# Side-chain swaps in a nanobody against a NUMOD4 domain-containing protein

The target is a NUMOD4 domain-containing protein from a marine sediment metagenome.

Target sequence: MTTKQQRLSWLNDEELNEPEFDIFTPSNSGRPIEFKVLNWERISKTFKLKNKDGEYTGKERISTFIETDKGFLRIDSIRLRKELALFPLFKGKLILQRWVDDSNTMNTYYKIQKSSSTIEISTKRK

Starting nanobody, numbered sequentially along the chain: QVQLVESGGGVVQAGGSLRLSCAASGSTSSIRAMAWYRQAPGNVRRLVAAINIVLSEINYEDSVRGRFTISRDNAENTVSLQMNSLKPEDTAIYYCNVMTVSGPGGGLESSWGQGTQVTVSS

Predicted complex (target, then binder):
Amino acid sequence: MTTKQQRLSWLNDEELNEPEFDIFTPSNSGRPIEFKVLNWERISKTFKLKNKDGEYTGKERISTFIETDKGFLRIDSIRLRKELALFPLFKGKLILQRWVDDSNTMNTYYKIQKSSSTIEISTKRK
Amino acid sequence: QVQLVESGGGVVQAGGSLRLSCAASGSTSSIRAMAWYRQAPGNVRRLVAAINIVLSEINYEDSVRGRFTISRDNAENTVSLQMNSLKPEDTAIYYCNVMTVSGPGGGLESSWGQGTQVTVSS
């Protein structure tokens, strides 16, 4: 296939990635979302950054993902990776909760647990 | 670092058996899961069997359940895959996989063997 070489010469990476890369974005408020990890192997993608005028800044961001049945879950967060580490190679359904502080995203918090029990899951972070 | 050495692949007639073995060495105290994957030509690598050490659980792909048995030597950090009643569809490169936790801020990381070919003749 020669298409990849031709595309790289005249397409930005966001155009090549966006139509074929469905990102799983959990809620910001602790609402539980059920998911299943389809592939525990990490993948990395490079995103070229644009300014507010749509022009490339020359800067790039690399993000790391795992594939789930809800799309690709970004796992750049150390807190998320620590939660995932409790379930190595788990085949079953998991519940993900994410809390984001809009004023300081460095306070993002995650909880992962098995979906196998009756769900009694608090949306409050404590 | 964890290094993996696989053995036991080969060619076998349908209905036969093989036993794969994988020895882990290096920083083995951080191992949290051990598994076998396989990859047939033109396909993605797929999980065949796994031992989840954290949860004390064993899982199999549906197509191998009842025919394959994954086992672990607790003292040796060796994982094995006993493959019985082999079918031509089991033909693939089999990979040993170990998941470890690295560093205070790290999560699960994979280490892979080089792969061992299993070929099942009809």

All structures and rankings here are computed predictions, with no experimental measurements behind them.

(1) The first candidate swaps E to W at position 57 in CDR2 and L to Y at position 108 in CDR3. It ranks lower than the starting design. Originally, binder E57 forms a salt bridge with target K114, while binder L108 rests against target A85 and P88 and makes a backbone hydrogen bond to target R42. The candidate cannot be placed reliably, so lost charge and added bulk are both only possible causes.

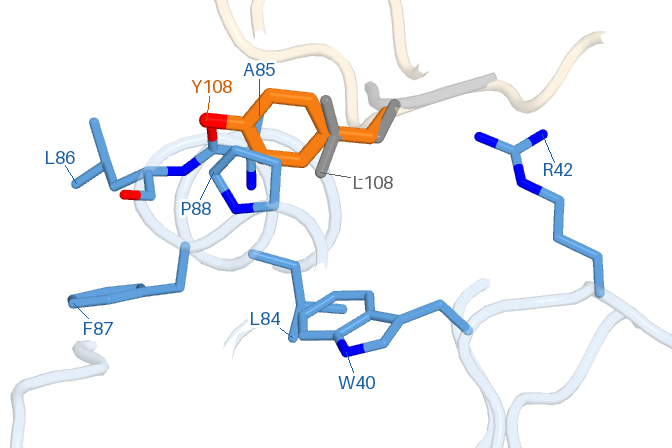
L to Y at position 108, laid onto the earlier pose near target R42, A85 and P88, with the old side chain gray, the new one orange and target residues blue. Dashes in these pictures mark polar contacts in a single prediction; the text follows the consensus of the predictions, so the two can differ.

(2) Swapping V to I at position 54 in CDR2 also ranks lower. The valine lies against target L86 and P88, whereas the isoleucine version has no dependable pose. This nonpolar patch may have little room for an extra carbon.

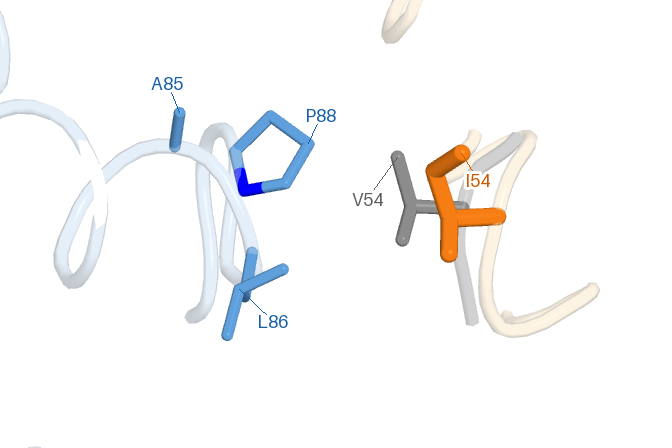
V to I at position 54, laid onto the earlier pose beside target A85, L86 and P88.

(3) With G to L at position 105 in CDR3, the design ranks lower. The glycine only grazes target I78, R81 and K82. A leucine might in principle add packing against that helix, but the modelled complex is too uncertain to show any.

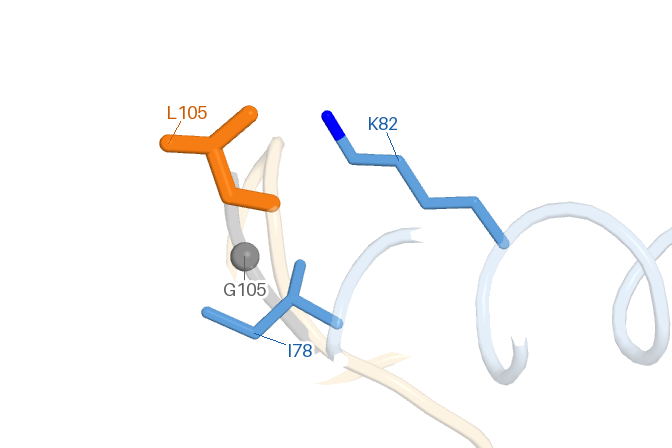
G to L at position 105, with target I78 and K82.

(4) A swap of I to L at position 53 in CDR2 ranks higher and is carried forward in the running best. Neither isomer keeps a steady contact with the target, so the contacts do not explain the gain.

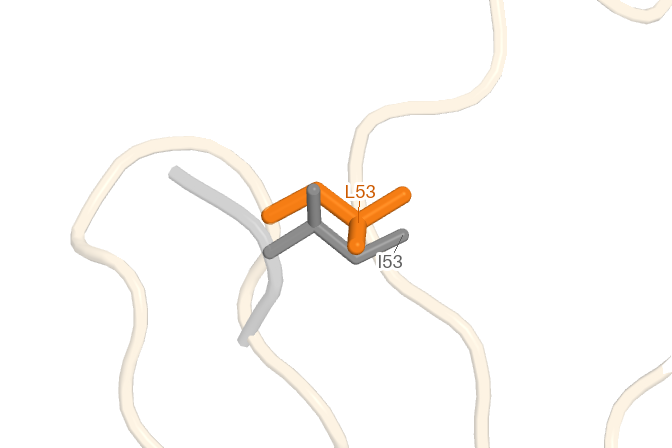
I to L at position 53, with no target residue near enough to draw.

(5) The swap of V to I at position 54 returns, now beside binder L53, and ranks lower than the running best. Valine's packing against target L86 and P88 again gives way to an uncertain placement. The preference for valine thus holds with either neighbor.

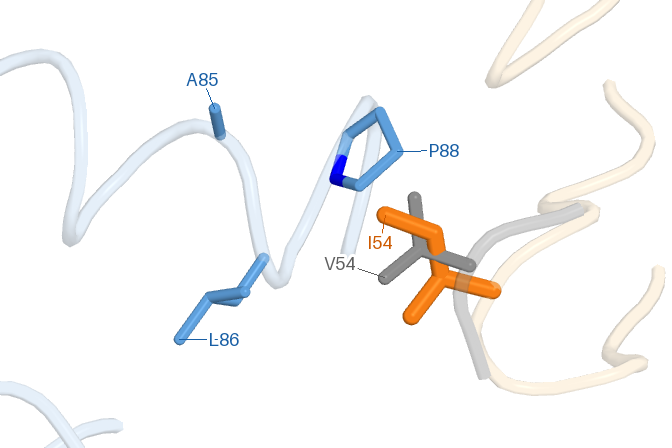
V to I at position 54, with target A85, L86 and P88.

(6) Changing E to D at position 109 in CDR3 lowers the rank. The glutamate forms a salt bridge with target R42. Aspartate keeps the charge but is one methylene shorter, which suggests that reach matters, although no trustworthy pose confirms this.

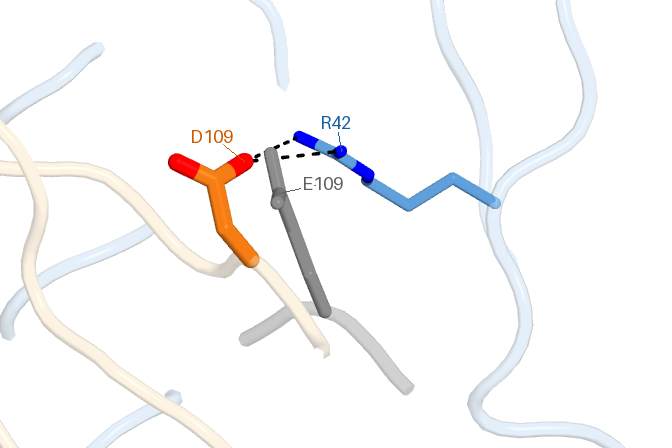
E to D at position 109, with target R42.

(7) The candidate with S to N at position 110 in CDR3 ranks lower. The serine hydrogen-bonds to target E41, while the asparagine merely brushes target W40 and R42. Elsewhere, binder R45 gains a salt bridge with target E41, binder M99 meets target P88, and binder L108 trades target P88 for R81. These adjustments apparently fail to make up for the serine's bond.

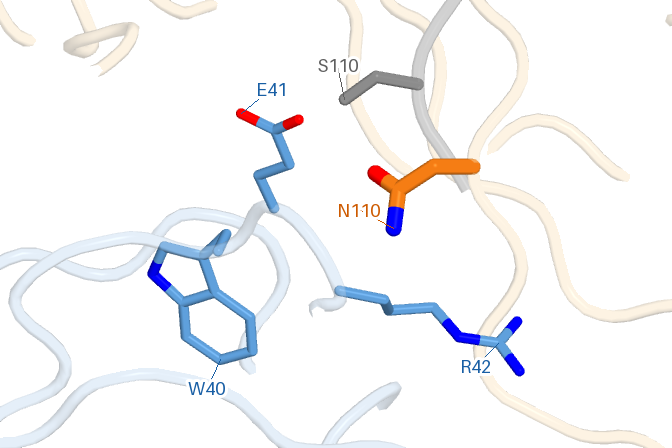
S to N at position 110, with target W40, E41 and R42.

(8) Combining V to I at position 54 with E to W at position 57 ranks far lower. No reliable pose emerges. The swaps alter the residue against target L86 and P88 and remove the charge paired with target K114. The drop is larger than for isoleucine alone, suggesting that tryptophan adds a cost of its own.

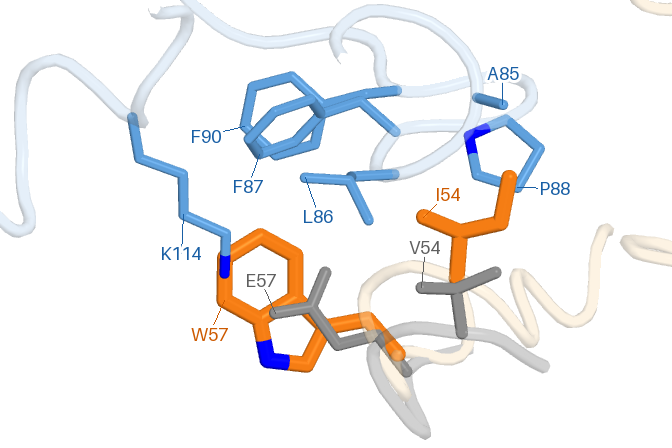
V to I at position 54 and E to W at position 57, laid onto the earlier pose near target L86, P88, F90 and K114.

(9) This candidate carries N to L at position 52 in CDR2 and G to Q at position 105, and it ranks far lower. In the running best, binder N52 sits against target P88 and hydrogen-bonds to its backbone, while binder G105 makes a backbone hydrogen bond to target R81. A leucine side chain cannot replace the asparagine's bond, a plausible cause, but the new arrangement is uncertain and the swaps' effects cannot be separated.

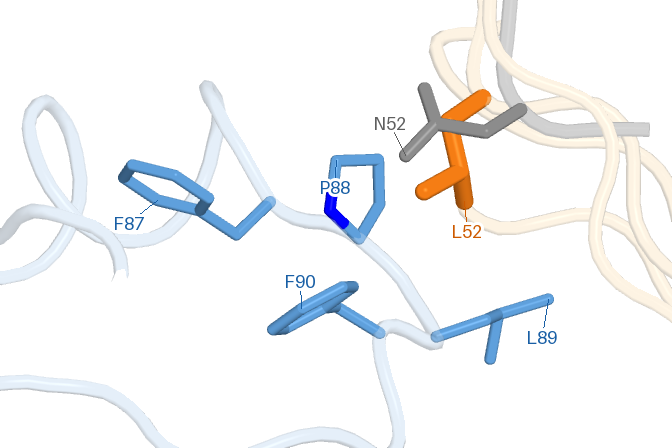
N to L at position 52, with target F87, P88, L89 and F90.

(10) Swapping S to N at position 102 and G to Y at position 105, both in CDR3, ranks far higher, and both swaps join the running best. Position 102 has no lasting target contact before or after. Binder Y105 keeps the backbone hydrogen bond to target R81, packs against target R42 and R81, and hydrogen-bonds to that same R42, although binder L55 loses contact with target F87. Tyrosine suits arginines because its ring can lie along their side chains while its hydroxyl accepts a hydrogen bond. It is the likelier source of the gain, but neither swap is tested alone.

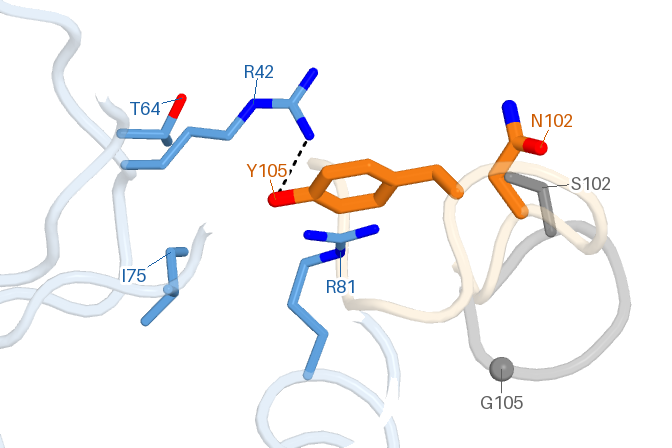
G to Y at position 105 and S to N at position 102, with the old binder laid onto the new pose near target R42, T64, I75 and R81.

(11) With S to R at position 110, the candidate ranks far lower than the new running best. The arginine replaces serine's hydrogen bond to target E41 with a salt bridge and leans on target W40. Binder L55 and M99 gain packing, and binder L108 gains a backbone hydrogen bond to target R42 but leaves target P88. Binder E109, however, loses both its packing and its salt bridge with target R42. The new ion pair seems to come at the expense of a more useful one.

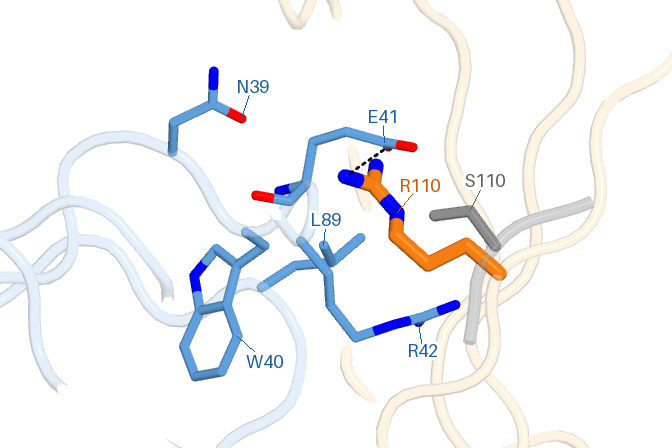
S to R at position 110, with target W40, E41 and R42.

(12) Pairing E to D at position 57 with Y to Q at position 105 ranks far lower. The shorter acid loses the salt bridge to target K114 and only skims that residue and target F90. The glutamine retains only the backbone bond to target R81, and binder E109 stops packing against target R42. New contacts from binder A50, L55 and Y60 to target L89, F87 and K91, respectively, appear not to compensate. Either swap, or both, could be responsible.

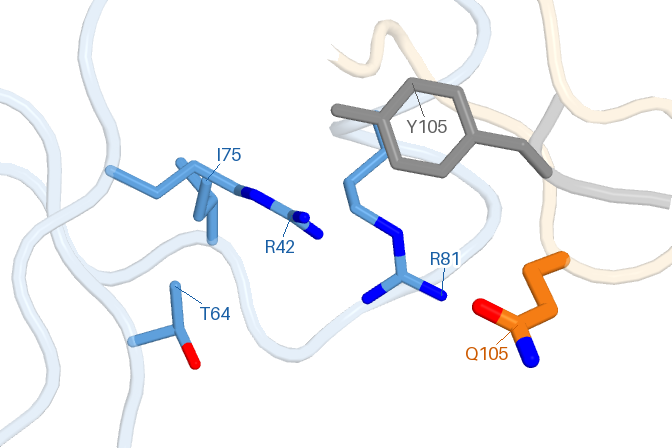
Y to Q at position 105, with target R42, T64, I75 and R81.

(13) The swaps L to S at position 55 in CDR2 and Y to L at position 105 together rank far lower. Binder L55 normally rests on target F90 and K114, and serine offers much less nonpolar surface. Leucine at 105 lacks the ring and hydroxyl that suit the target's arginines. Both explanations are tentative, since the candidate finds no convincing placement.

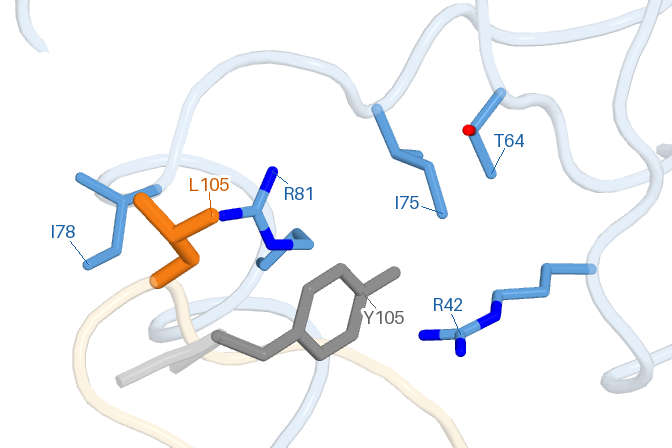
Y to L at position 105, laid onto the earlier pose near target R42, I78 and R81.

(14) A candidate with G to L at position 107 and L to V at position 108, both in CDR3, ranks far lower. Beforehand, binder G107 scarcely reaches target R81, and binder L108 nestles among target W40, A85 and P88. The pose afterward is unresolved. Replacing glycine may restrict the loop, and valine may be too short for the nonpolar patch.

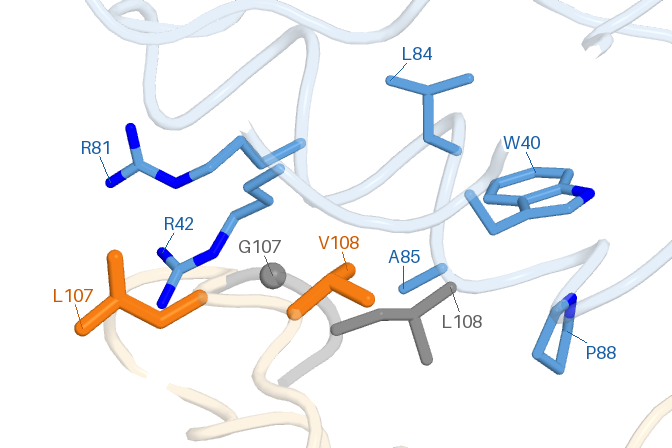
G to L at position 107 and L to V at position 108, with target W40, R81, A85 and P88.

(15) Swapping L to Q at position 55 ranks far lower. The glutamine stays against target K114, exchanges target F90 for F87, and hydrogen-bonds to the backbone of target L86. Binder A50 gains contact with target L89, while binder Y105 no longer packs against target R42. The added hydrogen bond seems worth less than a nonpolar side chain here, consistent with the candidate carrying serine at this position.

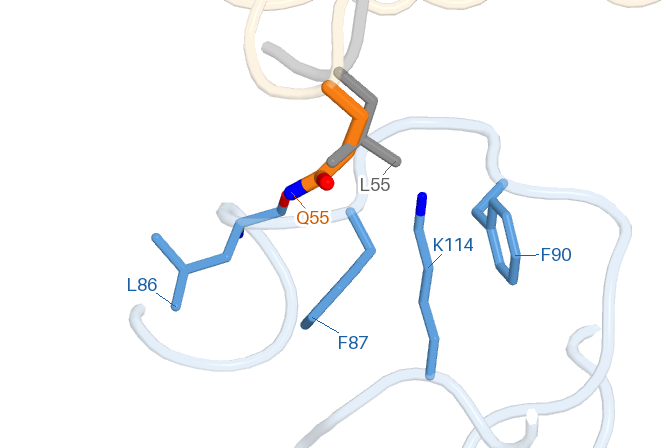
L to Q at position 55, with target L86, F87, F90 and K114.

The best design overall is candidate 10, which carries I to L at position 53, S to N at position 102 and G to Y at position 105. It ranks far higher than the start, and its interface is predicted with moderate confidence.

Final sequence: QVQLVESGGGVVQAGGSLRLSCAASGSTSSIRAMAWYRQAPGNVRRLVAAINLVLSEINYEDSVRGRFTISRDNAENTVSLQMNSLKPEDTAIYYCNVMTVNGPYGGLESSWGQGTQVTVSS

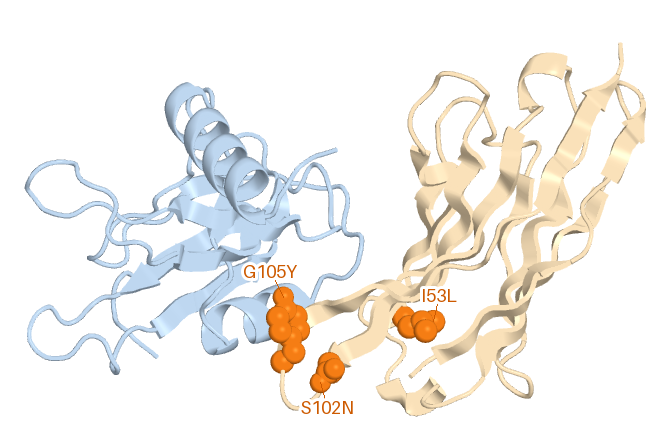
The final complex, with the target pale blue, the binder pale orange and side chains that differ from the start as orange spheres.

The predictions favor a binder that covers the target's nonpolar stretch from L86 to F90 and pairs with the charges around it. Binder R32, A33, N52, V54 and L108 gather around target P88, with the asparagine bonding to its backbone, and binder M99 spans target W40 and L89. In CDR2, the favored side chains include a compact valine at 54, a nonpolar leucine at 55 and a glutamate at 57 that reaches target K114. In CDR3, they are tyrosine at 105 against target R42 and R81, glutamate at 109 for target R42, and a small serine at 110 for target E41. Binder L53 is favored for reasons the contacts leave open, and the preferences at binder positions 52, 57 and 108, like that for Y105, rest on paired swaps.

The predictions disfavor shortening the binder's salt-bridging acids, enlarging positions 54 or 110, making position 55 polar, or placing leucine at 105. They also caution against gaining a hydrogen bond or salt bridge at the cost of existing contacts with target R42.